# Fitting a helical minibinder to a PsbP domain

A tryptophan lies among the strands of our target, a PsbP C-terminal domain-containing protein from Winogradskyella, with a helix and several loops nearby. Against this surface rests a 64-residue binder with two helices. Every structure here is a model, and every verdict on binding is a prediction drawn from it, with nothing measured.

Target sequence: MKTKITALALLFISTALFGQEGWKTLEQEEYAISYPKDWVSSDQKPQPSIQFLLLADEASQKEDLFRENINLNTEDLGGNDMDVEVYAKKSIDQISMQIPSAEIISNQNIKVDGQDAVAIVWSADFGNGMILKFKQIIITYNQKGYALTFSSSDAEYNQYIEVGDKILNSFKLAR

Starting binder: QFEVFNFLRFLIYIFILVFSPQLKKAKKKGDKKKVKKAIKLLESFEEIFRRMQQAEREREREQQ

Here is the predicted structure of the unmutated complex.
């Protein structure tokens, strides 16, 4: 009886997105996310932790080699219900340790669909003046870490971040 | 277990599925400027992946 309500919330993400004309929904058992119809979903999984990749339309790319994208990476926390702020701090430490040119631009506690999350924005020079800029939404839930990443060239970040934010904020966990 | 690489694994994904196909396109078009930039970026990613592998090996040694 009440199980329909929880399943309904997940299955009715498209209903919540009714006002977002021209969008598609990628729905999986544990989560859903919505994106514009001119973006492309890739189901290639080069590693087990990468769940999906959403690519901006190639026609929207300018002169650089970078195609703006959103991906989801997940991590099994080994039975640990880690606080999202703790997980985010560990993740930021990895950025600083592994990528010397990285600059953390912002770090904020937020909510995504009622779920506690941390949003970070950071950039790095990847060795040829190619500066990439990322906005990541970090979530811990049911002993898993989730990292949603919007990735862009620095030059095109401002152009794509408005759509990127709408995609990121459409993320919902199965509850 | 918490893995050293896991949060940053999206960089591998970007390299393989986003960046590498664009490099192939630039080579086909004969765009020498873009190819030269892409080679330097590839070298930078290889260094990042090497550092990640080294950190993972160090973590494995600490767990023995």
């Amino acid at each position: 009886m009440k199980t329909k309500i929880t399943a309904l919330a997940l299955l009715f993400i498209s209903t919540a997105l009714f006002g977002q004309e021209g969008w598609k929904t990628l729905e999986q058992e544990e989560y859903a996310i919505s994106y514009p119809k001119d973006w492309v979903s890739s189901d290639q999984k080069p590693q087990p932790s990468i769940q999906f990749l959403l690519l901006a339309d190639e026609a929207s790319q300018k002169e650089d080699l970078f195609r703006e994208n959103i991906n989801l990476n997940t991590e099994d926390l080994g039975g640990n219900d880690m606080d999202v702020e703790v997980y985010a701090k560990k993740s930021i430490d990895q950025i600083s340790m592994q990528i010397p040119s990285a600059e953390i631009i912002s770090n904020q506690n937020i909510k995504v669909d009622g779920q506690d999350a941390v949003a970070i924005v950071w950039s790095a020079d990847f060795g040829n003046g190619m500066i990439l800029k990322f906005k990541q939404i970090i979530i811990t839930y049911n002993q898993k870490g989730y990292a949603l990443t919007f990735s862009s060239s620095d030059a095109e970040y401002n152009q794509y971040i408005e759509v990127g934010d709408k995609i990121l904020n459409s993320f919902k966990l199965a509850r | 277990q918490f893995e050293v690489f896991n949060f940053l694994r999206f960089l591998i994904y970007i390299f393989i599925l986003v960046f590498s196909p664009q490099l192939k396109k630039a080579k086909k078009k004969g765009d020498k400027k873009k190819v030269k930039k892409a080679i330097k970026l590839l070298e930078s990613f290889e260094e990042i992946f090497r550092r990640m592998q080294q950190a993972e090996r160090e973590r494995e040694r600490e767990q023995q």

That tryptophan is the target's Trp122, which initially touches binder Phe10. Each design makes swaps in the binder and is compared with its parent, the best design so far.

## The rim and the first helix

What happens if Val4Gly, Gln22Ala and Lys37Leu come together? In the parent, Val4 grazes target Gln94, Gln22 rests on target Leu65, and Lys37 brushes target Asn128. The trio is predicted to boost binding and becomes the parent. Ala22 stays on Leu65 and Leu37 joins it, although binder Lys25 loses its salt bridge to target Glu58. Greasier surroundings may suit Leu65, but no swap can be credited alone.

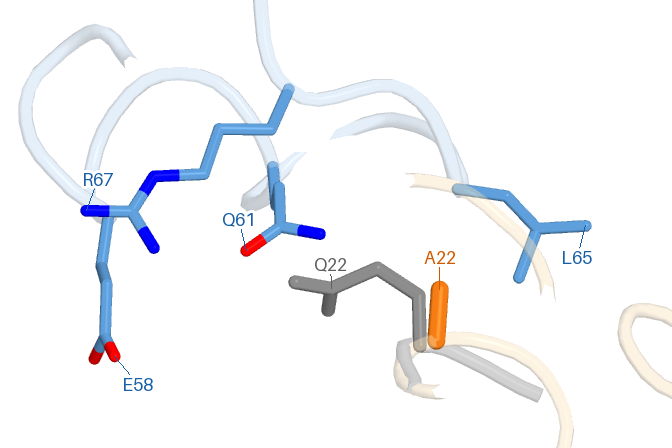
Gln22Ala near target Leu65 and Gln61, with the old side chain gray, the new one orange and target residues blue. Dashes in these pictures mark polar contacts in a single prediction; the text follows the consensus of the predictions, so the two can differ.

How about Phe2Tyr with Arg51Val? Phe2 only skims target Glu75, while Arg51 hydrogen-bonds to the backbone of target Met97 and Gln98. The pair is predicted to diminish binding sharply, and the model finds no dependable placement. Valine cannot replace arginine's long reach or its hydrogen bonds, which is one plausible cause.

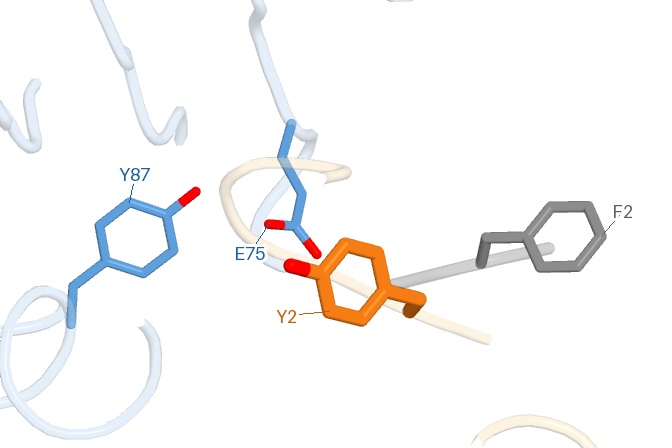
Phe2Tyr, overlaid on the parent's pose, near target Glu75 and Tyr87.

Does Leu17Met matter, given that Leu17 lies against target Gln44, Pro46 and Leu53? It is predicted to be harmless but no real gain, so the parent stays. Met17 keeps Gln44 and Leu53, suggesting that one flexible hydrophobic side chain can stand in for another here.

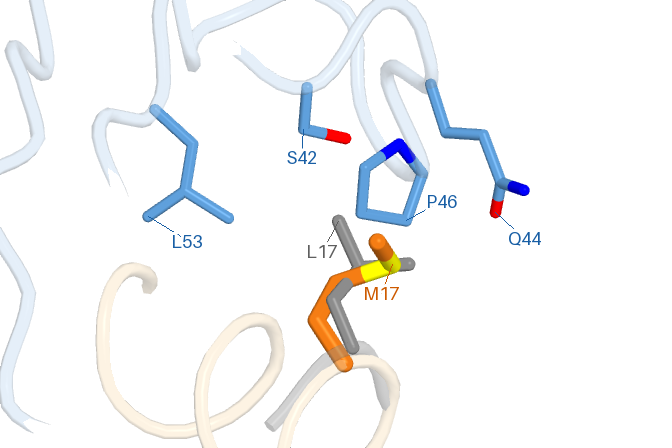
Leu17Met beside target Gln44, Pro46 and Leu53.

What if that leucine changes through Leu17Tyr, alongside Val18Ala and Ile48Val? Val18 touches target Phe66 and Arg67, and Ile48 touches target Ile99 and Phe126. The set is predicted to be harmful, and its position on the target becomes uncertain. Tyrosine may crowd its site while the smaller side chains leave gaps.

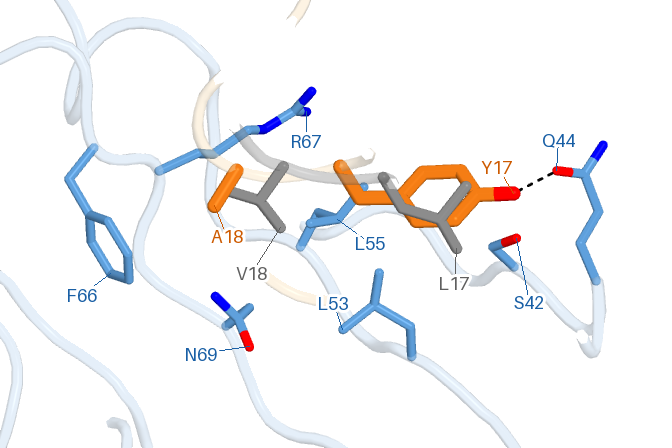
Val18Ala and Leu17Tyr near target Gln44, Leu53, Phe66 and Arg67.

## The target's helix and strands

Can Leu8Phe and Arg51Tyr fit along the target's helix? Leu8 nestles against target Gln94, Ile95 and Gln98, and Arg51 bonds to the backbone at that helix's end. A steep loss of binding is predicted, with no reliable arrangement of the complex. The rigid rings may fit poorly, and arginine's bonding group is gone.

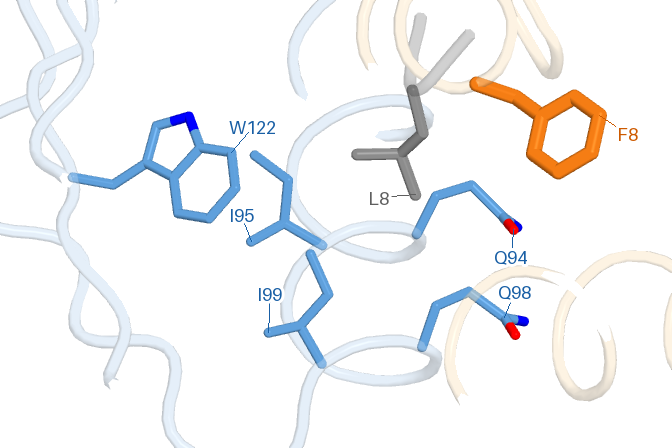
Leu8Phe, overlaid on the parent's pose, near target Gln94, Ile95, Gln98 and Trp122.

What do Phe10Glu, Tyr13Phe and Ala26Arg do together? Phe10 covers target Trp122, Phe134, Gln136 and Thr149. Tyr13 bonds to the backbone of target Gln44 amid hydrophobic contacts, and Ala26 has no steady partner. This design is predicted to diminish binding. Glu10 turns toward target Ser49 and bonds to it, while Arg26 reaches the backbone of target Gln61 and Lys62. These gains apparently cannot repay the lost aromatic packing and tyrosine hydrogen bond.

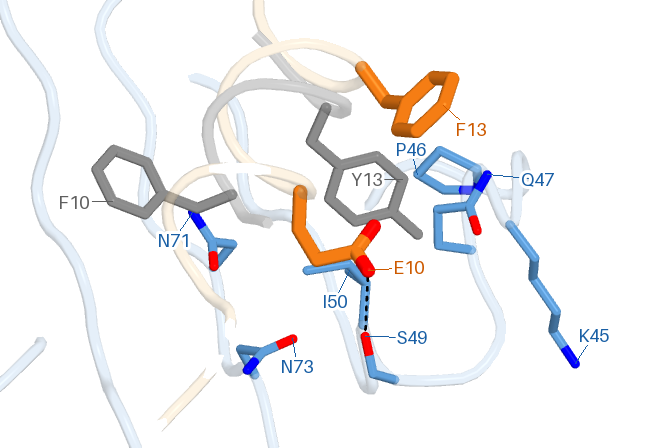
Phe10Glu and Tyr13Phe near target Pro46, Gln47, Ser49 and Ile50.

How do Asn6Ser, Val18Tyr and Ala22Phe fare? Asn6 bonds to target Ser49 and the backbone of target Thr74, while Val18 and Ala22 face the target loop spanning Leu65 to Arg67. They are predicted to be very harmful, leaving the binder without a trustworthy position. The loop may lack room for the rings, and serine may fall short of asparagine's partners.

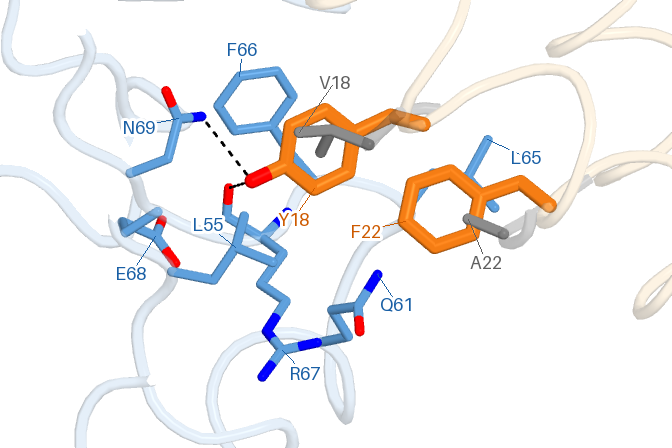
Val18Tyr and Ala22Phe beside target Leu65, Phe66 and Arg67.

What follows when Phe7Asn is paired with Leu17Met? Phe7 sits among target Ser91, Ile95, Gln136, Ile138 and Ala147, and Leu17 is still beside target Pro46. The pair is predicted to be helpful, and both swaps carry forward. Asn7 hydrogen-bonds to target Asn73 and Tyr87, while binder Phe10 moves away from Trp122 toward target Gln47 and Ser49. Since Leu17Met alone changed little, the asparagine probably drives the gain, perhaps by satisfying polar groups that a phenyl ring cannot.

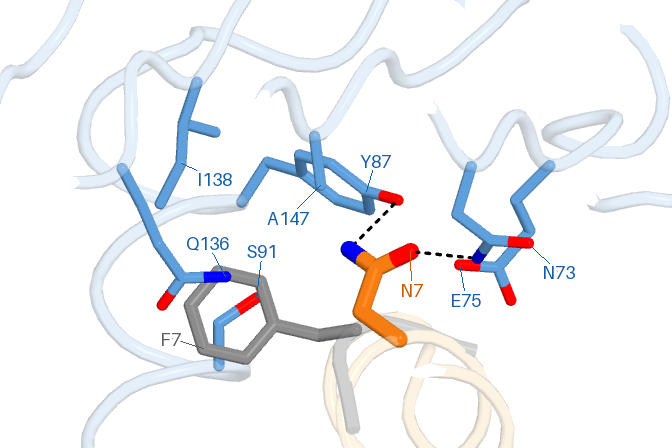
Phe7Asn among target Asn73, Tyr87, Ser91 and Ala147.

Does the new parent accommodate Phe10Trp, Lys34His and Arg51Glu? Phe10 now meets target Gln47, Ser49, Ile50 and Asn73, Lys34 leans on target Leu65, and Arg51 bonds to the backbone of target Gln98. Predicted binding falls heavily, and the placement is unresolved. Glutamate cannot donate a hydrogen bond to a backbone carbonyl, though tryptophan's bulk or the histidine could also be responsible.

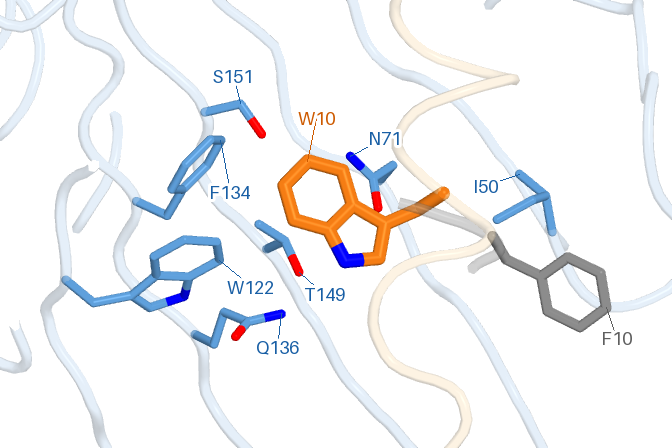
Phe10Trp near target Ile50, Trp122, Phe134 and Gln136.

And Phe5Gly with Leu11Ile, where Phe5 rests on target Gln94 and Leu11 on target Thr149? These swaps are predicted to diminish binding. Gly5 makes only glancing contacts, Ile11 meets target Phe126 instead, and binder Asn7 loses its bonds to Asn73 and Tyr87. Glycine and isoleucine both favor a helix less than leucine does, so they may unsettle this stretch.

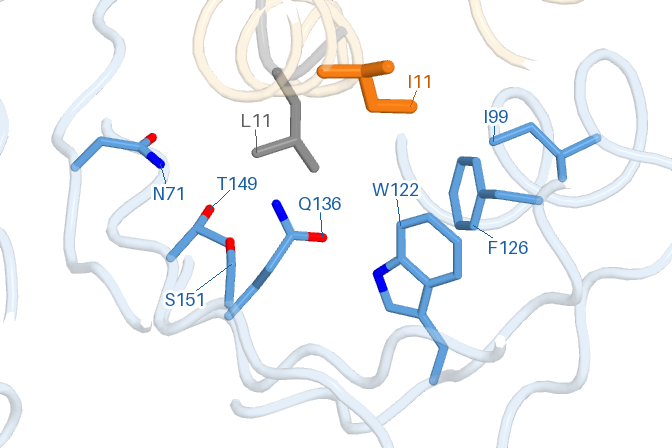
Leu11Ile near target Trp122, Phe126 and Thr149.

## The second helix and neighboring loops

Should Glu56Lys make a difference, when Glu56 has no lasting contact with the target? It is predicted to be harmful. Lys56 finds no partner either, yet the binder shifts and its Asn7 lets go of target Asn73 and Tyr87. The local contacts do not explain this.

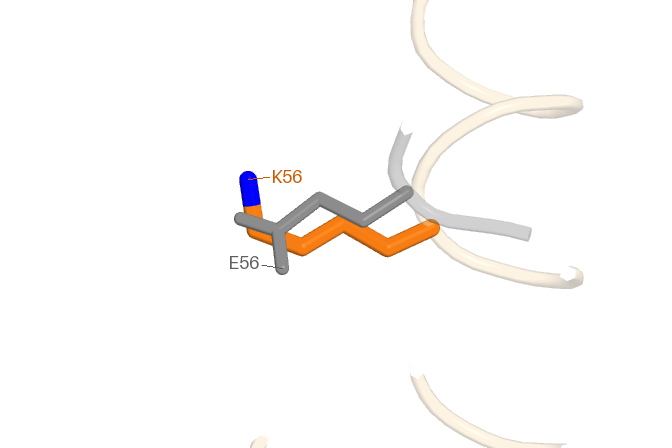
Glu56Lys, with no target residue close enough to draw.

What comes of Leu8His, Phe19Val and Lys34Leu? Leu8 fits against the target's helix, including Ile95, and neighboring Ile99, while Phe19 and Lys34 both touch target Leu65. The combination is predicted to diminish binding greatly, and no convincing complex emerges. A polar ring among isoleucines and less cover for Leu65 are both possible costs.

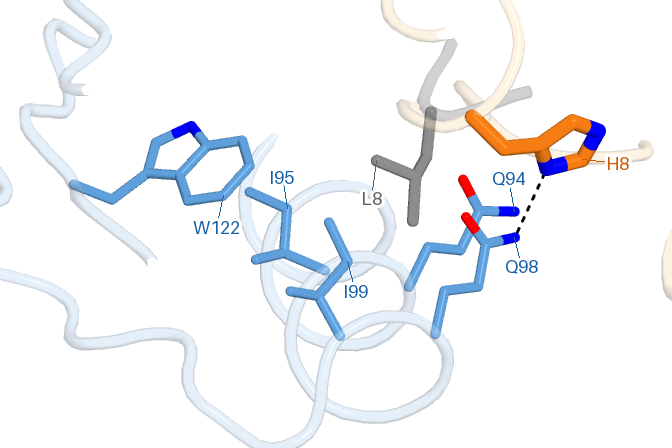
Leu8His near target Gln94, Ile95, Ile99 and Trp122.

Are Phe10Leu, Lys40Arg and Ser44Ala interchangeable with the residues they replace? Phe10 lies along the target loop containing Ile50, Lys40 grazes target Asn128, and Ser44 bonds to the backbone of target Phe126. Together they are predicted to be severely harmful. Leu10 loses target Ser49 and Ile50, Ala44 cannot make serine's bond, and binder Leu41 slips off Phe126. Loosening both helices at once may explain the size of the drop.

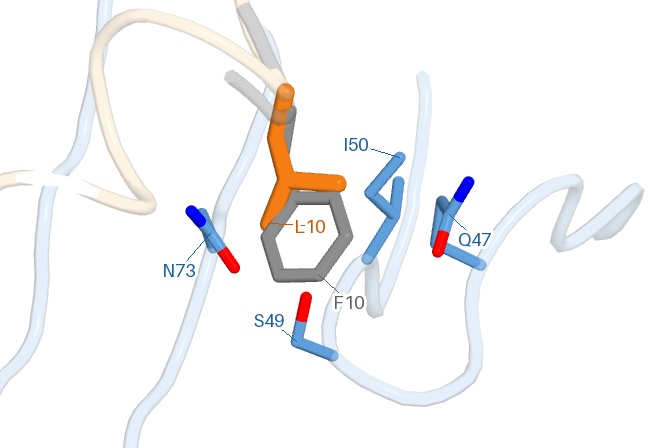
Phe10Leu beside target Gln47, Ser49, Ile50 and Asn73.

## The central strands and the binder's N-terminal end

How does the interface respond to Ile14Trp, Phe15Tyr and Met52Leu? Ile14 touches target Ile50, Leu53 and Asn71, Phe15 touches target Phe66 and Phe134, and Met52 touches target Gln98. The design is predicted to diminish binding. Trp14 gains a hydrogen bond to target Asn73 and Tyr15 one to target Ser151, but binder Asn7 gives up Asn73, and binder Val18 and Ala22 lose loop contacts. The extra bulk may be displacing established interactions.

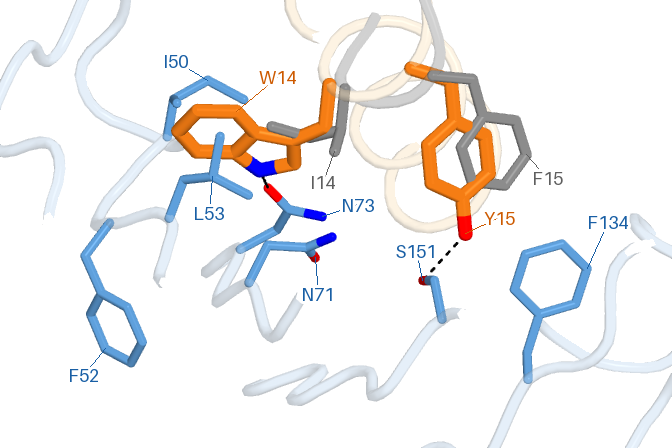
Ile14Trp and Phe15Tyr near target Leu53, Asn73, Phe134 and Ser151.

What about Glu3Tyr, replacing a residue that merely brushes target Glu75 and Lys90? This swap is predicted to boost binding and is kept. Tyr3 settles against target Leu77, Met82, Tyr87 and Lys90 and hydrogen-bonds to the backbone of Leu77. Binder Gly4 adds a backbone bond to Glu75, though Asn7 now touches target Asn73 without bonding. Tyrosine seems well matched to a hydrophobic nook with a free backbone group at its edge.

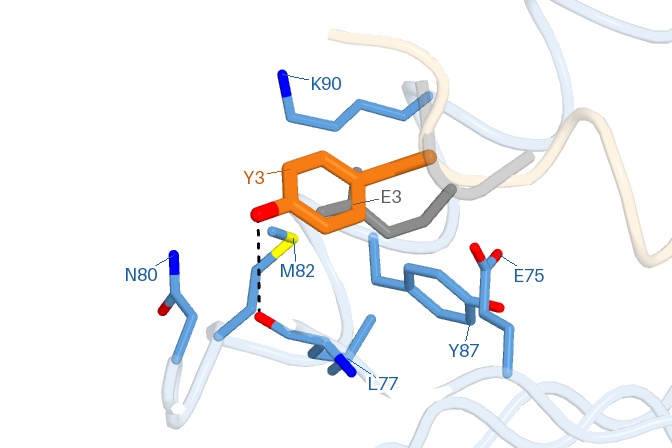
Glu3Tyr among target Leu77, Met82, Tyr87 and Lys90.

What does Arg9Met bring, given that Arg9 has no consistent target partner? It is predicted to be very harmful. Met9 reaches target Gln47 and Ile50, but the binder shifts, with its Phe10 leaving Gln47 and its Tyr3 leaving target Lys90. The new hydrophobic contact may pull the helix into a poorer position.

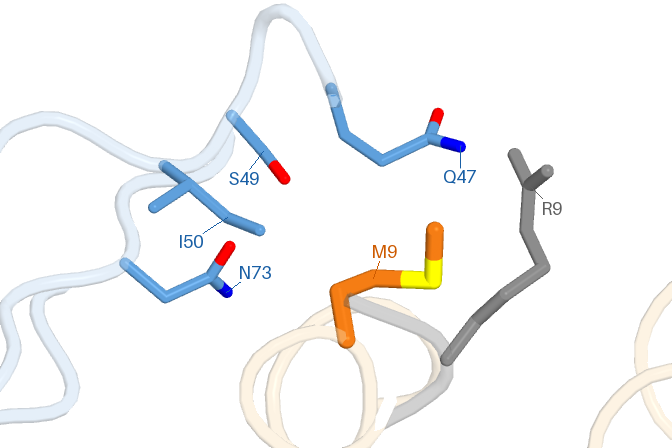
Arg9Met near target Gln47, Ser49 and Ile50.

## What the target asks of a binder

The best design carries Glu3Tyr, Val4Gly, Phe7Asn, Leu17Met, Gln22Ala and Lys37Leu. It is predicted to bind far better than the start, with a confidently modeled interface.

Final binder: QFYGFNNLRFLIYIFIMVFSPALKKAKKKGDKKKVKLAIKLLESFEEIFRRMQQAEREREREQQ

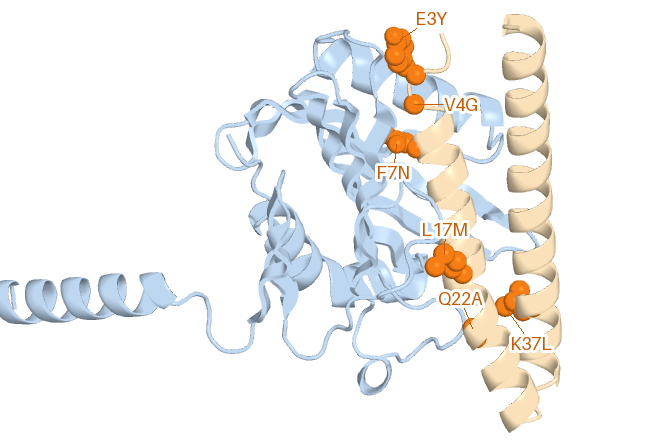
The final complex, with the target pale blue, the binder pale orange and side chains that differ from the start as orange spheres.

The predictions favor a hydrophobic interface with a few well-placed hydrogen bonds. The clearest preferences are tyrosine at binder position 3, beside target Leu77 and Met82, and asparagine at position 7, bonding to target Tyr87.

Other preferences are less certain, because those swaps came in groups. On the first helix, the models favor Leu8 against target Ile95, Ile99 and Trp122, Phe10 and Ile14 by target Ile50, and Phe15 and Val18 on target Phe66. Position 17 accepts leucine or methionine. Binder Phe19, Ala22 and Leu37 surround target Leu65. On the second helix, Leu41, Phe45 and Ile48 cover target Phe126, while Ser44 and Arg51 bond to the target's backbone. Every design that replaced Arg51 fared far worse, though always with other swaps present.

The predictions argue against crowding positions 8, 14, 18 and 22 with large rings, and against assuming that Arg9 or Glu56 is free to change because it lacks a partner. They favor a new contact when the surrounding fit survives it.